# A nanobody against an archaeal MoaD/ThiS family protein

The starting design is a 118-residue nanobody set against the strands and C-terminal tail of its target, a MoaD/ThiS family protein from Candidatus Bathyarchaeota archaeon. Structures and effects alike come from computation, not experiment.

Target: MIMRVLFKFYGNLMNYFGEKASIEVEEGVTVQEALMKLKLVDGTPAYASIFVNTHLQMFIVFVSGKHADLNTRLKGENVEVTVLPPIMGG

Starting design: EVQLVESGGGLVQPGGSLRLSCTASGMISLIIAMGWYRQAPGNQRELAATILSEDYLKYADSVKGRFTISRDKNTVYLQMNSLKPEDTAVYYCHLEAIPDDDRLADYWGQGTQVTVSS

Modelled complex:
């Protein structure tokens, strides 16, 4: 089953992905797997940039308004994924 | 537009307890985190506790085991037990949120005084 994922990016992530990105993926992929299918604004694969420029495990992720993580599996027809850099300092 | 209303502060003896509450109001599309920062006279404002979810929360080392943070939708609570004079400060509610499809922003309450004294 194909589903649509709308990513919303905040903070320095917007410099790489823009504010929003939409892709179609198979239902049941993880947030991380969906992110890796994105291309950056300069056309490079997101996989390379995510590992080089950021620490994936430090991202804060919300799926359809609920706190989640990179291993959360996506379900439904349309889902919104909000991705933020680490917010809680210290 | 977005507002935070705090309550629950006051004067208490060492070893006592207080429960702070803070309710966020306004048009908020997504609450990222809610919590409490505190500031004693002459010091910088410091984190006391913050919560994103039941499984993702943080406490300052100085309050671990004594303070418990929890959240129910738009209201955050801080249960403060075994209070010490060193806990005397103004406690500020903090909200990190995305209002109505706008930019990620931080919001602060007016502060509530907690005084721990004999």

Numbering is sequential along each chain and follows no antibody scheme. All three binding loops meet the target. In CDR1, Leu30 lies against target Phe62, Gly65 and Thr82, and Ile32 against Phe62 and Leu84. In CDR2, Leu52 touches target Ile60, Ser53 hydrogen-bonds to His67, Tyr56 spans Ile60, His67 and Met88, and Lys58 bonds to the backbone of Gly89 and Gly90. In CDR3, Ile98 and Leu104 rest on target Tyr10 and Leu84, respectively.

Each candidate makes one or more swaps in the template, the best binder so far, and is compared with it.

## Ser53→Gly, Glu96→Tyr and Asp100→Glu

With these swaps, the binder may well bind more avidly, the model predicts. Glu96 only grazes target Ile87, whereas Tyr96 settles against it, giving a nonpolar side chain an aromatic partner. Gly53 gives up the hydrogen bond to target His67, and position 100 has no lasting contact in either form.

The pose shifts. Binder Leu52 gains target His67 and Asp102 gains Tyr10, while binder Leu30 leaves Thr82 and Tyr56 leaves Ile60. The tyrosine is a plausible contributor, but no swap is isolated. All three enter the template.

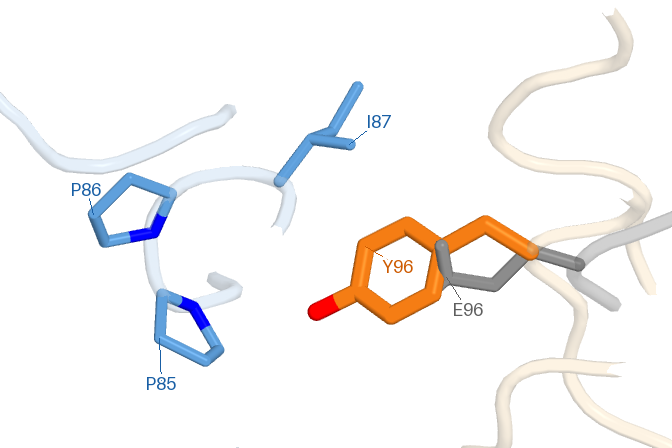
Glu96→Tyr, with the old side chain gray, the new one orange, and target Pro85, Pro86 and Ile87 blue. Here and below, any dashes link polar atoms that lie close in one sampled model; a bond that most other predictions lack is treated as absent in the text.

## Leu30→Ser and Leu104→Met

Carrying this pair, the binder is expected to attach far less firmly. In the template, Leu30 covers target Phe62 and Gly65, and Leu104 covers Tyr10, Leu84 and Pro85. The candidate has no reliable pose. Serine removes nonpolar surface and methionine trades a branched shape for a flexible one, so either could be responsible.

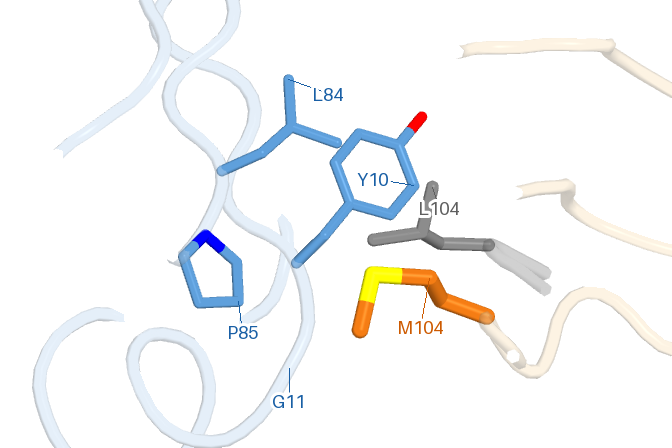
Leu104→Met beside target Tyr10, Leu84 and Pro85.

## Leu30→Met, Gly53→Asp and Asp106→His

This form of the binder is predicted to grip about as tightly as the template. Met30 keeps target Phe62 and Gly65 and also reaches Thr82. Asp53 hydrogen-bonds to target His67, which glycine only brushes, and position 106 trades a faint touch on Met88 for one on Ile87. The added contacts bring no clear net benefit, and the template stands.

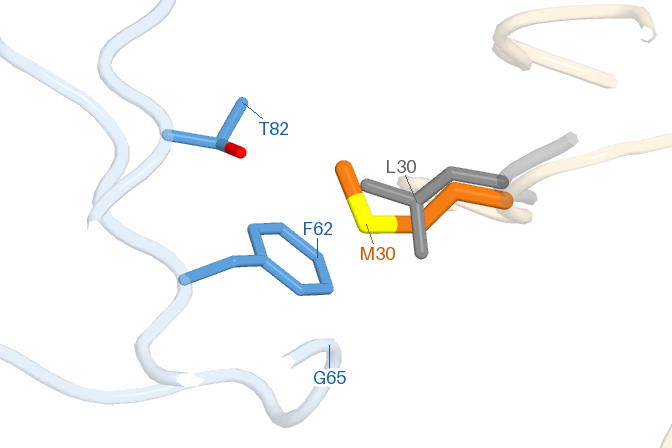
Leu30→Met beside target Phe62, Gly65 and Thr82.

## Leu52→Lys

Leu52→Lys makes predicted binding much stronger. Lysine keeps leucine's contacts with target Ile60 and His67, adds Ile87, and hydrogen-bonds to the backbone of Gly90. Its hydrocarbon stem probably stands in for leucine while its amine reaches the polar end of the tail.

Elsewhere, binder Ile32 gains target Ile60, framework Tyr37 meets Met88, and Lys58 gains a bond to the Gly89 backbone. Lys52 joins the template.

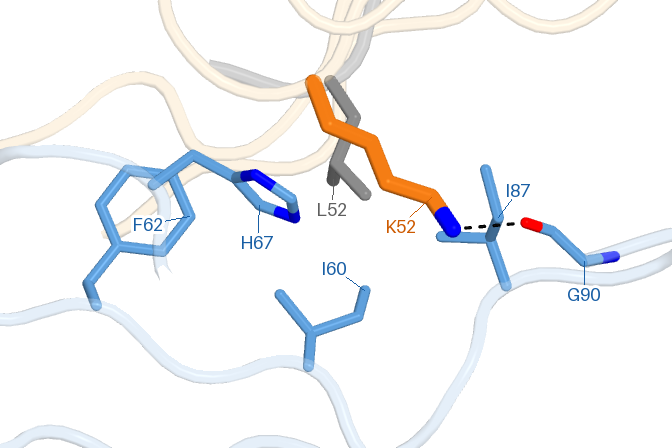
Leu52→Lys among target Ile60, His67, Ile87 and Gly90.

## Gly53→Ser, Tyr96→Glu and Pro99→Asp

In the model, these swaps appear to compromise binding severely. Template Tyr96 lies against target Ile60 and Ile87 and hydrogen-bonds to the Pro85 backbone, whereas Gly53 has only glancing contacts and Pro99 no stable ones. Losing the ring is an obvious suspect, but with no dependable pose and three simultaneous changes, the cause stays open.

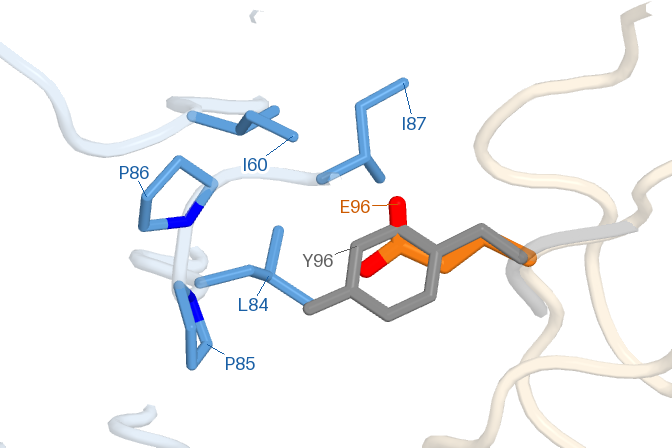
Tyr96→Glu, overlaid on the template's pose, near target Ile60, Pro85 and Ile87.

## Tyr96→Lys

With Tyr96→Lys, the binder is predicted to bind far less avidly. No convincing complex emerges. Lysine presumably cannot reproduce the broad ring face against target Ile60 and Ile87 together with the bond to Pro85, and it brings a charge into nonpolar surroundings.

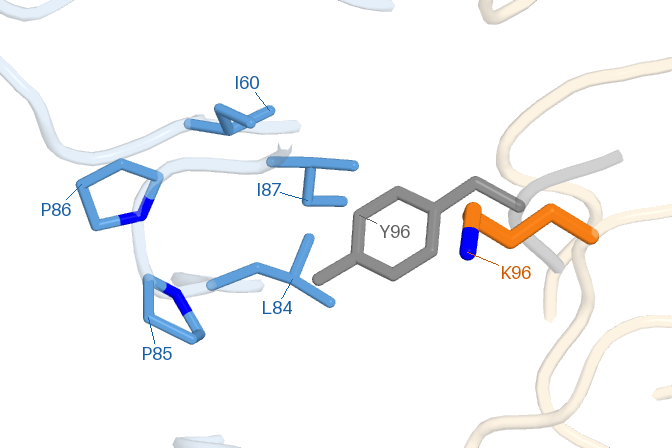
Tyr96→Lys near target Ile60, Pro85 and Ile87.

## Ile98→Leu and Leu104→Arg

Carrying both swaps, the binder is expected to attach much less firmly. The two original side chains share the patch formed by target Tyr10 and Leu84, and the candidate cannot be placed with confidence. Arginine's charge seems ill suited to this surface, although altered branching at position 98 may also matter.

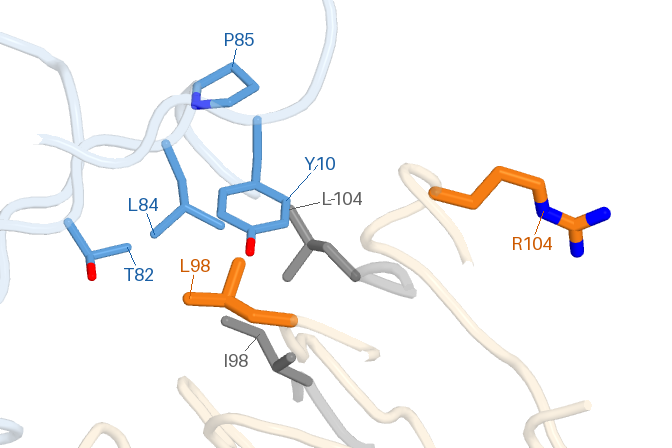
Ile98→Leu and Leu104→Arg beside target Tyr10, Leu84 and Pro85.

## Gly53→Ser

The Gly53→Ser form grips far less tightly in the model. Glycine scarcely touches target Phe62 and His67, and the serine form has no trustworthy pose, so contacts do not explain the loss. Serine is accommodated in the starting design and aspartate in an earlier candidate, both next to Leu52. The present loop, with Lys52, may depend more on glycine's small size or backbone freedom.

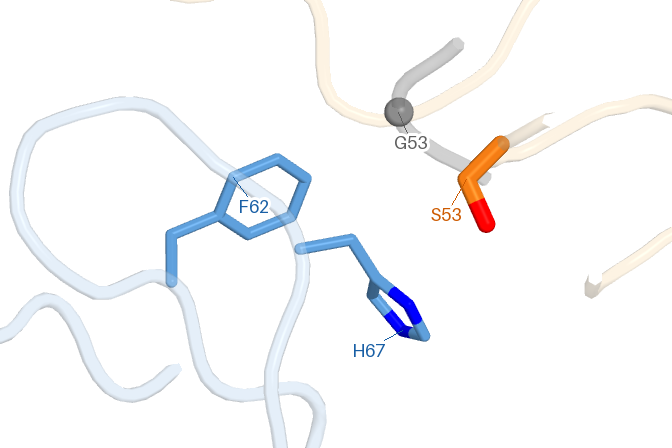
Gly53→Ser beside target Phe62 and His67.

## Lys52→Tyr and Tyr56→Thr

Together, these swaps make predicted binding little different. Tyr52 retains target Ile60, His67 and Ile87 but lacks the bond to Gly90. Thr56 stays against target His67 and adds a hydrogen bond to it. Binder Tyr37 loses its hold on Met88, and Lys58 its bond to Gly89.

Gains and losses may cancel, which suggests that a positive charge at position 52 is not the only workable arrangement. The template keeps Lys52 and Tyr56.

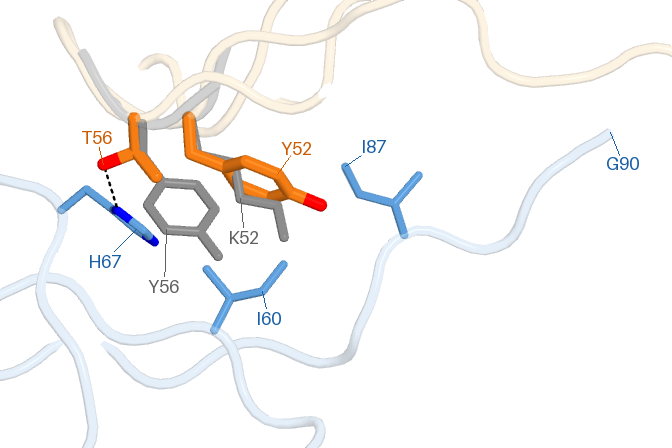
Lys52→Tyr and Tyr56→Thr among target Ile60, His67, Ile87 and Gly90.

## Tyr96→Glu

By computation, Tyr96→Glu alone appears to compromise binding badly. No credible pose remains once the ring serving target Ile60, Ile87 and Pro85 is gone. The starting design docks with glutamate here, but the template has evidently come to rely on tyrosine. Since lysine also fares poorly, the missing ring is a likelier cause than the sign of the charge.

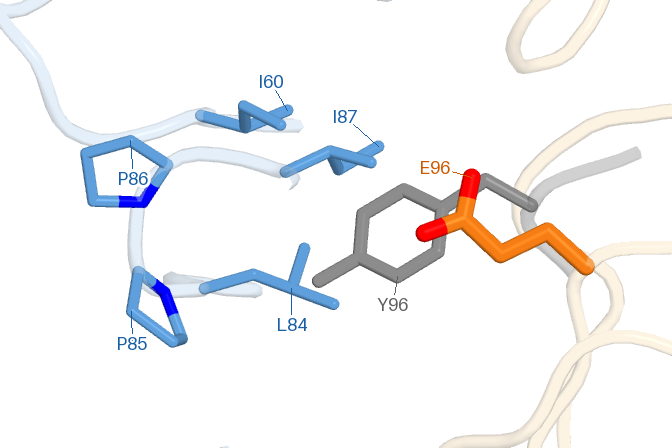
Tyr96→Glu near target Ile60, Pro85 and Ile87.

## Ile98→Arg

With Ile98→Arg, the binder may well bind far less avidly, according to the prediction. Isoleucine supplies a compact hydrocarbon surface to target Tyr10 and Leu84, and the arginine form finds no settled position. A long, charged side chain is probably costly to fit and to strip of water there.

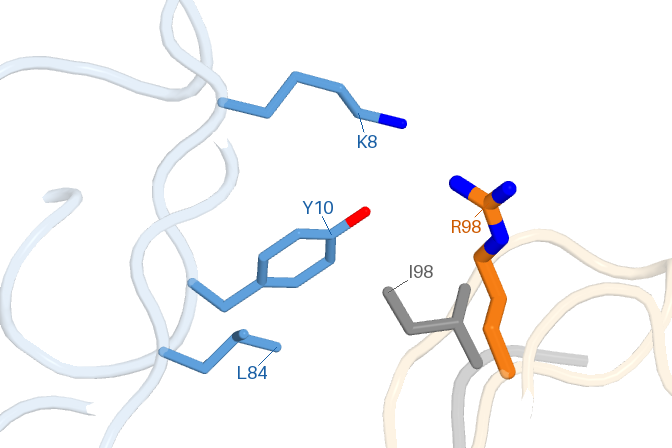
Ile98→Arg, overlaid on the template's pose, near target Lys8, Tyr10 and Leu84.

## Ile31→Ala, Tyr56→Val and Leu104→Ile

Carrying these swaps, the binder is predicted to attach far less firmly. In the template, Ile31 skims target Phe62, Tyr56 leans on His67, and Leu104 on Tyr10 and Leu84. The candidate's placement is uncertain. All three replacements are nonpolar, so size and shape seem to count as well, though no one swap can be blamed.

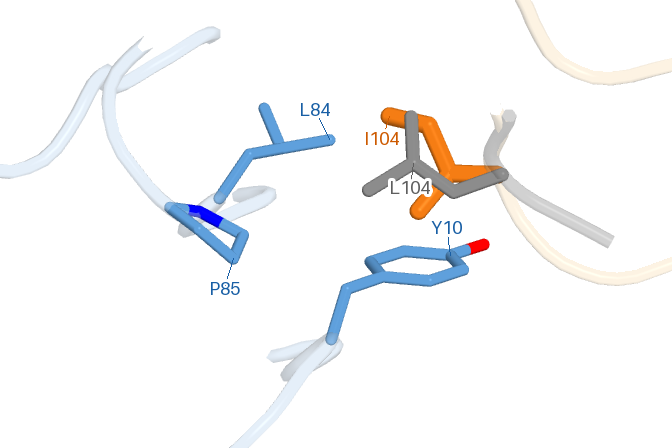
Leu104→Ile, overlaid on the template's pose, near target Tyr10, Leu84 and Pro85.

## Lys52→Ala and Asp102→Glu

This form is computed to grip much less tightly. Template Asp102 makes a salt bridge with target Lys8 and a hydrogen bond to Tyr10. Glutamate keeps the charge, but its extra carbon may spoil the geometry. Alanine, meanwhile, is too short to span lysine's contacts from target Ile60 to Gly90. The pose is unresolved, and either loss could dominate.

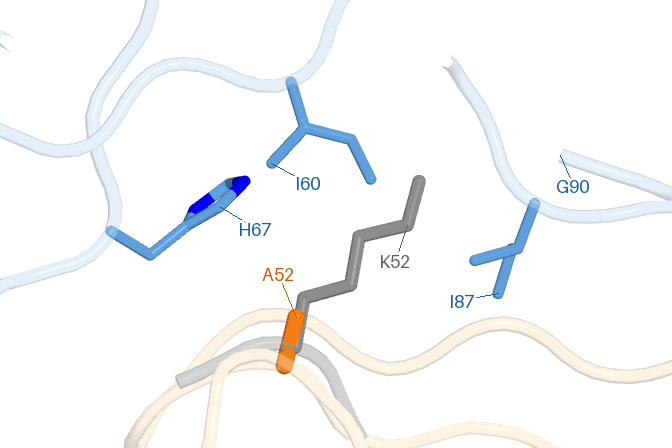
Lys52→Ala, overlaid on the template's pose, near target Ile60, His67, Ile87 and Gly90.

## Ile98→Thr, Asp102→Phe and Leu104→Tyr

These swaps make modelled binding far weaker. Phenylalanine cannot form aspartate's polar links to target Lys8 and Tyr10. Over target Tyr10 and Leu84, threonine offers less hydrocarbon and tyrosine more bulk. Any of these changes could explain why no reliable complex is found.

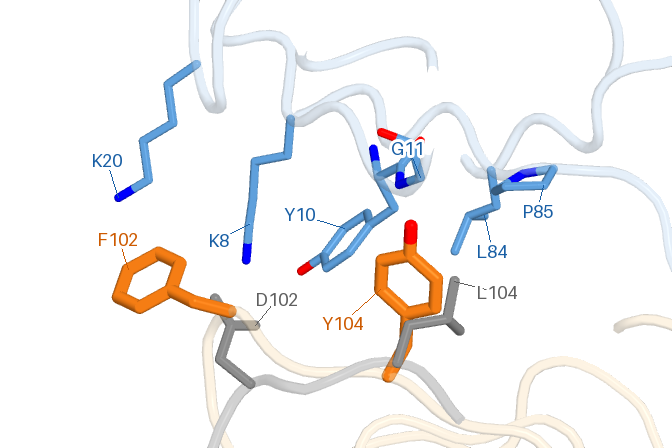
Asp102→Phe and Leu104→Tyr, overlaid on the template's pose, near target Lys8, Tyr10 and Leu84.

## Ala33→Tyr

In the prediction, Ala33→Tyr appears to compromise binding greatly. The ring presses on target Ile87, which alanine hardly reaches, and binder Leu30 regains Thr82. However, binder Lys52 loses Ile87, and Tyr37 loses both its packing and its backbone hydrogen bond with target Met88. The added bulk seems to win one contact by disturbing the tail's existing partners.

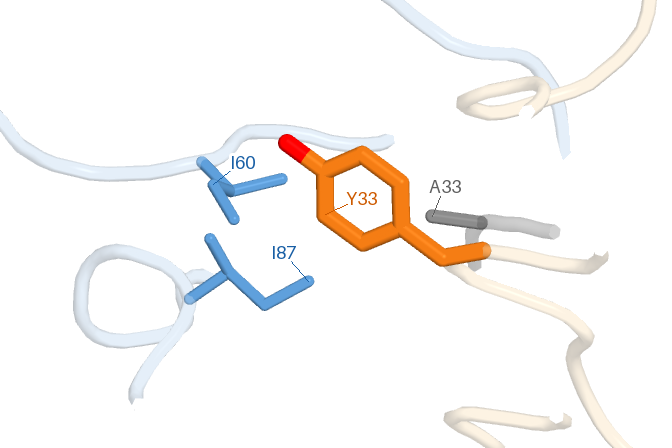
Ala33→Tyr beside target Ile60 and Ile87.

## Ile31→Ala and Tyr56→Phe

With this pair, the binder is expected to bind less avidly. Ala31 still skims target Phe62, and Phe56 still leans on His67 despite lacking the hydroxyl. Farther off, binder Asp102 loses its salt bridge with target Lys8. That may account for the decline, but the local contacts do not show how either swap causes it.

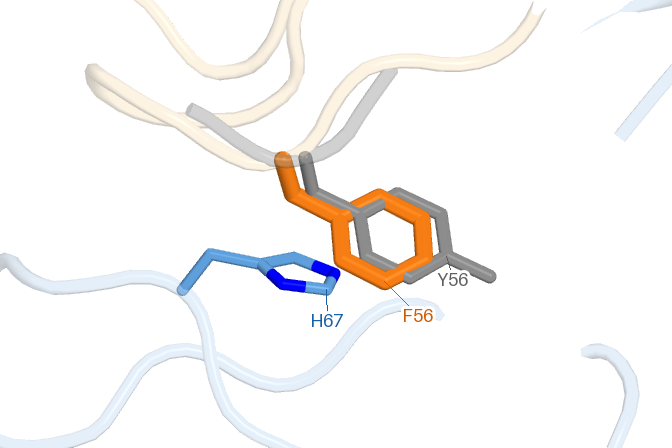
Tyr56→Phe beside target His67.

## Ile32→Arg and Gly53→Pro

Carrying these swaps, the binder is predicted to attach far less firmly. Template Ile32 nestles against target Ile60, Phe62 and Leu84, a nonpolar patch that probably resists a charge. Proline stiffens the backbone where glycine just brushes target Phe62 and His67. Either change could explain the lack of a settled pose.

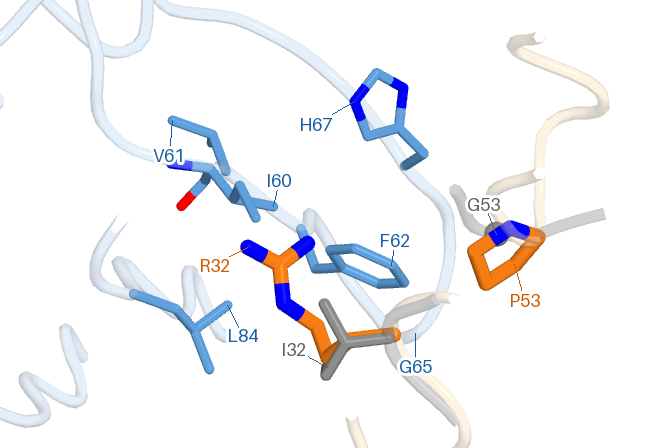
Ile32→Arg and Gly53→Pro, overlaid on the template's pose, near target Ile60, Phe62, His67 and Leu84.

## Leu57→Lys and Pro99→Asp

This form of the binder is predicted to grip far more tightly. Neither position 57 in CDR2 nor position 99 in CDR3 has a lasting target contact before or after, so contacts leave the gain unexplained. Altered loop conformation or longer-range electrostatics may contribute, and neither swap can take sole credit. Both are kept.

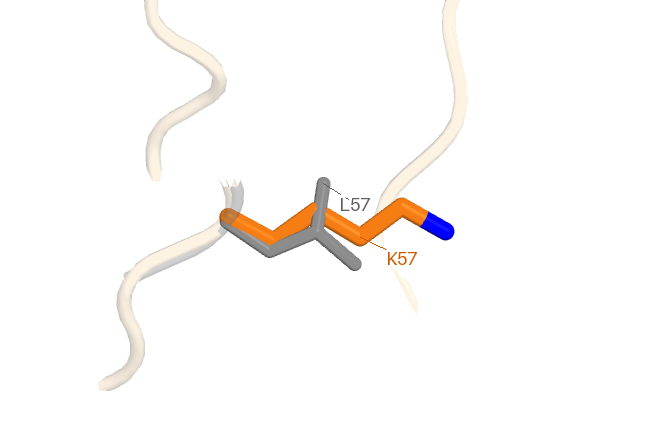
Leu57→Lys, with no target residue close enough to be drawn.

## The resulting design

This last candidate is the best overall, with predicted binding far stronger than at the start. It carries Leu52→Lys, Ser53→Gly, Leu57→Lys, Glu96→Tyr, Pro99→Asp and Asp100→Glu.

Final design: EVQLVESGGGLVQPGGSLRLSCTASGMISLIIAMGWYRQAPGNQRELAATIKGEDYKKYADSVKGRFTISRDKNTVYLQMNSLKPEDTAVYYCHLYAIDEDDRLADYWGQGTQVTVSS

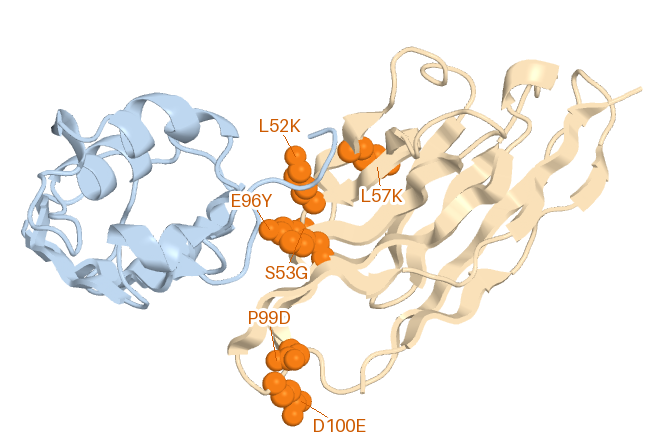
The whole final complex, with the target pale blue, the binder pale orange and side chains that differ from the start as orange spheres.

## What this target wants from a binder

Over the target's strands, the predictions favor branched hydrocarbons: binder Ile32 on target Ile60, Phe62 and Leu84, and binder Ile98 and Leu104 on target Tyr10 and Leu84. Beside them, the binder's short, acidic Asp102 pairs with target Lys8.

Along the target's tail, they favor side chains that both pack and hydrogen-bond to its backbone, as binder Tyr37, Lys52, Lys58 and Tyr96 do. They also prefer glycine at position 53 next to Lys52 and, outside the contacts, Lys57 together with Asp99.

They disfavor charge at binder positions 96 and 98, and possibly at 32 and 104, as well as a bulky ring at 33, where an added contact comes at the expense of existing ones.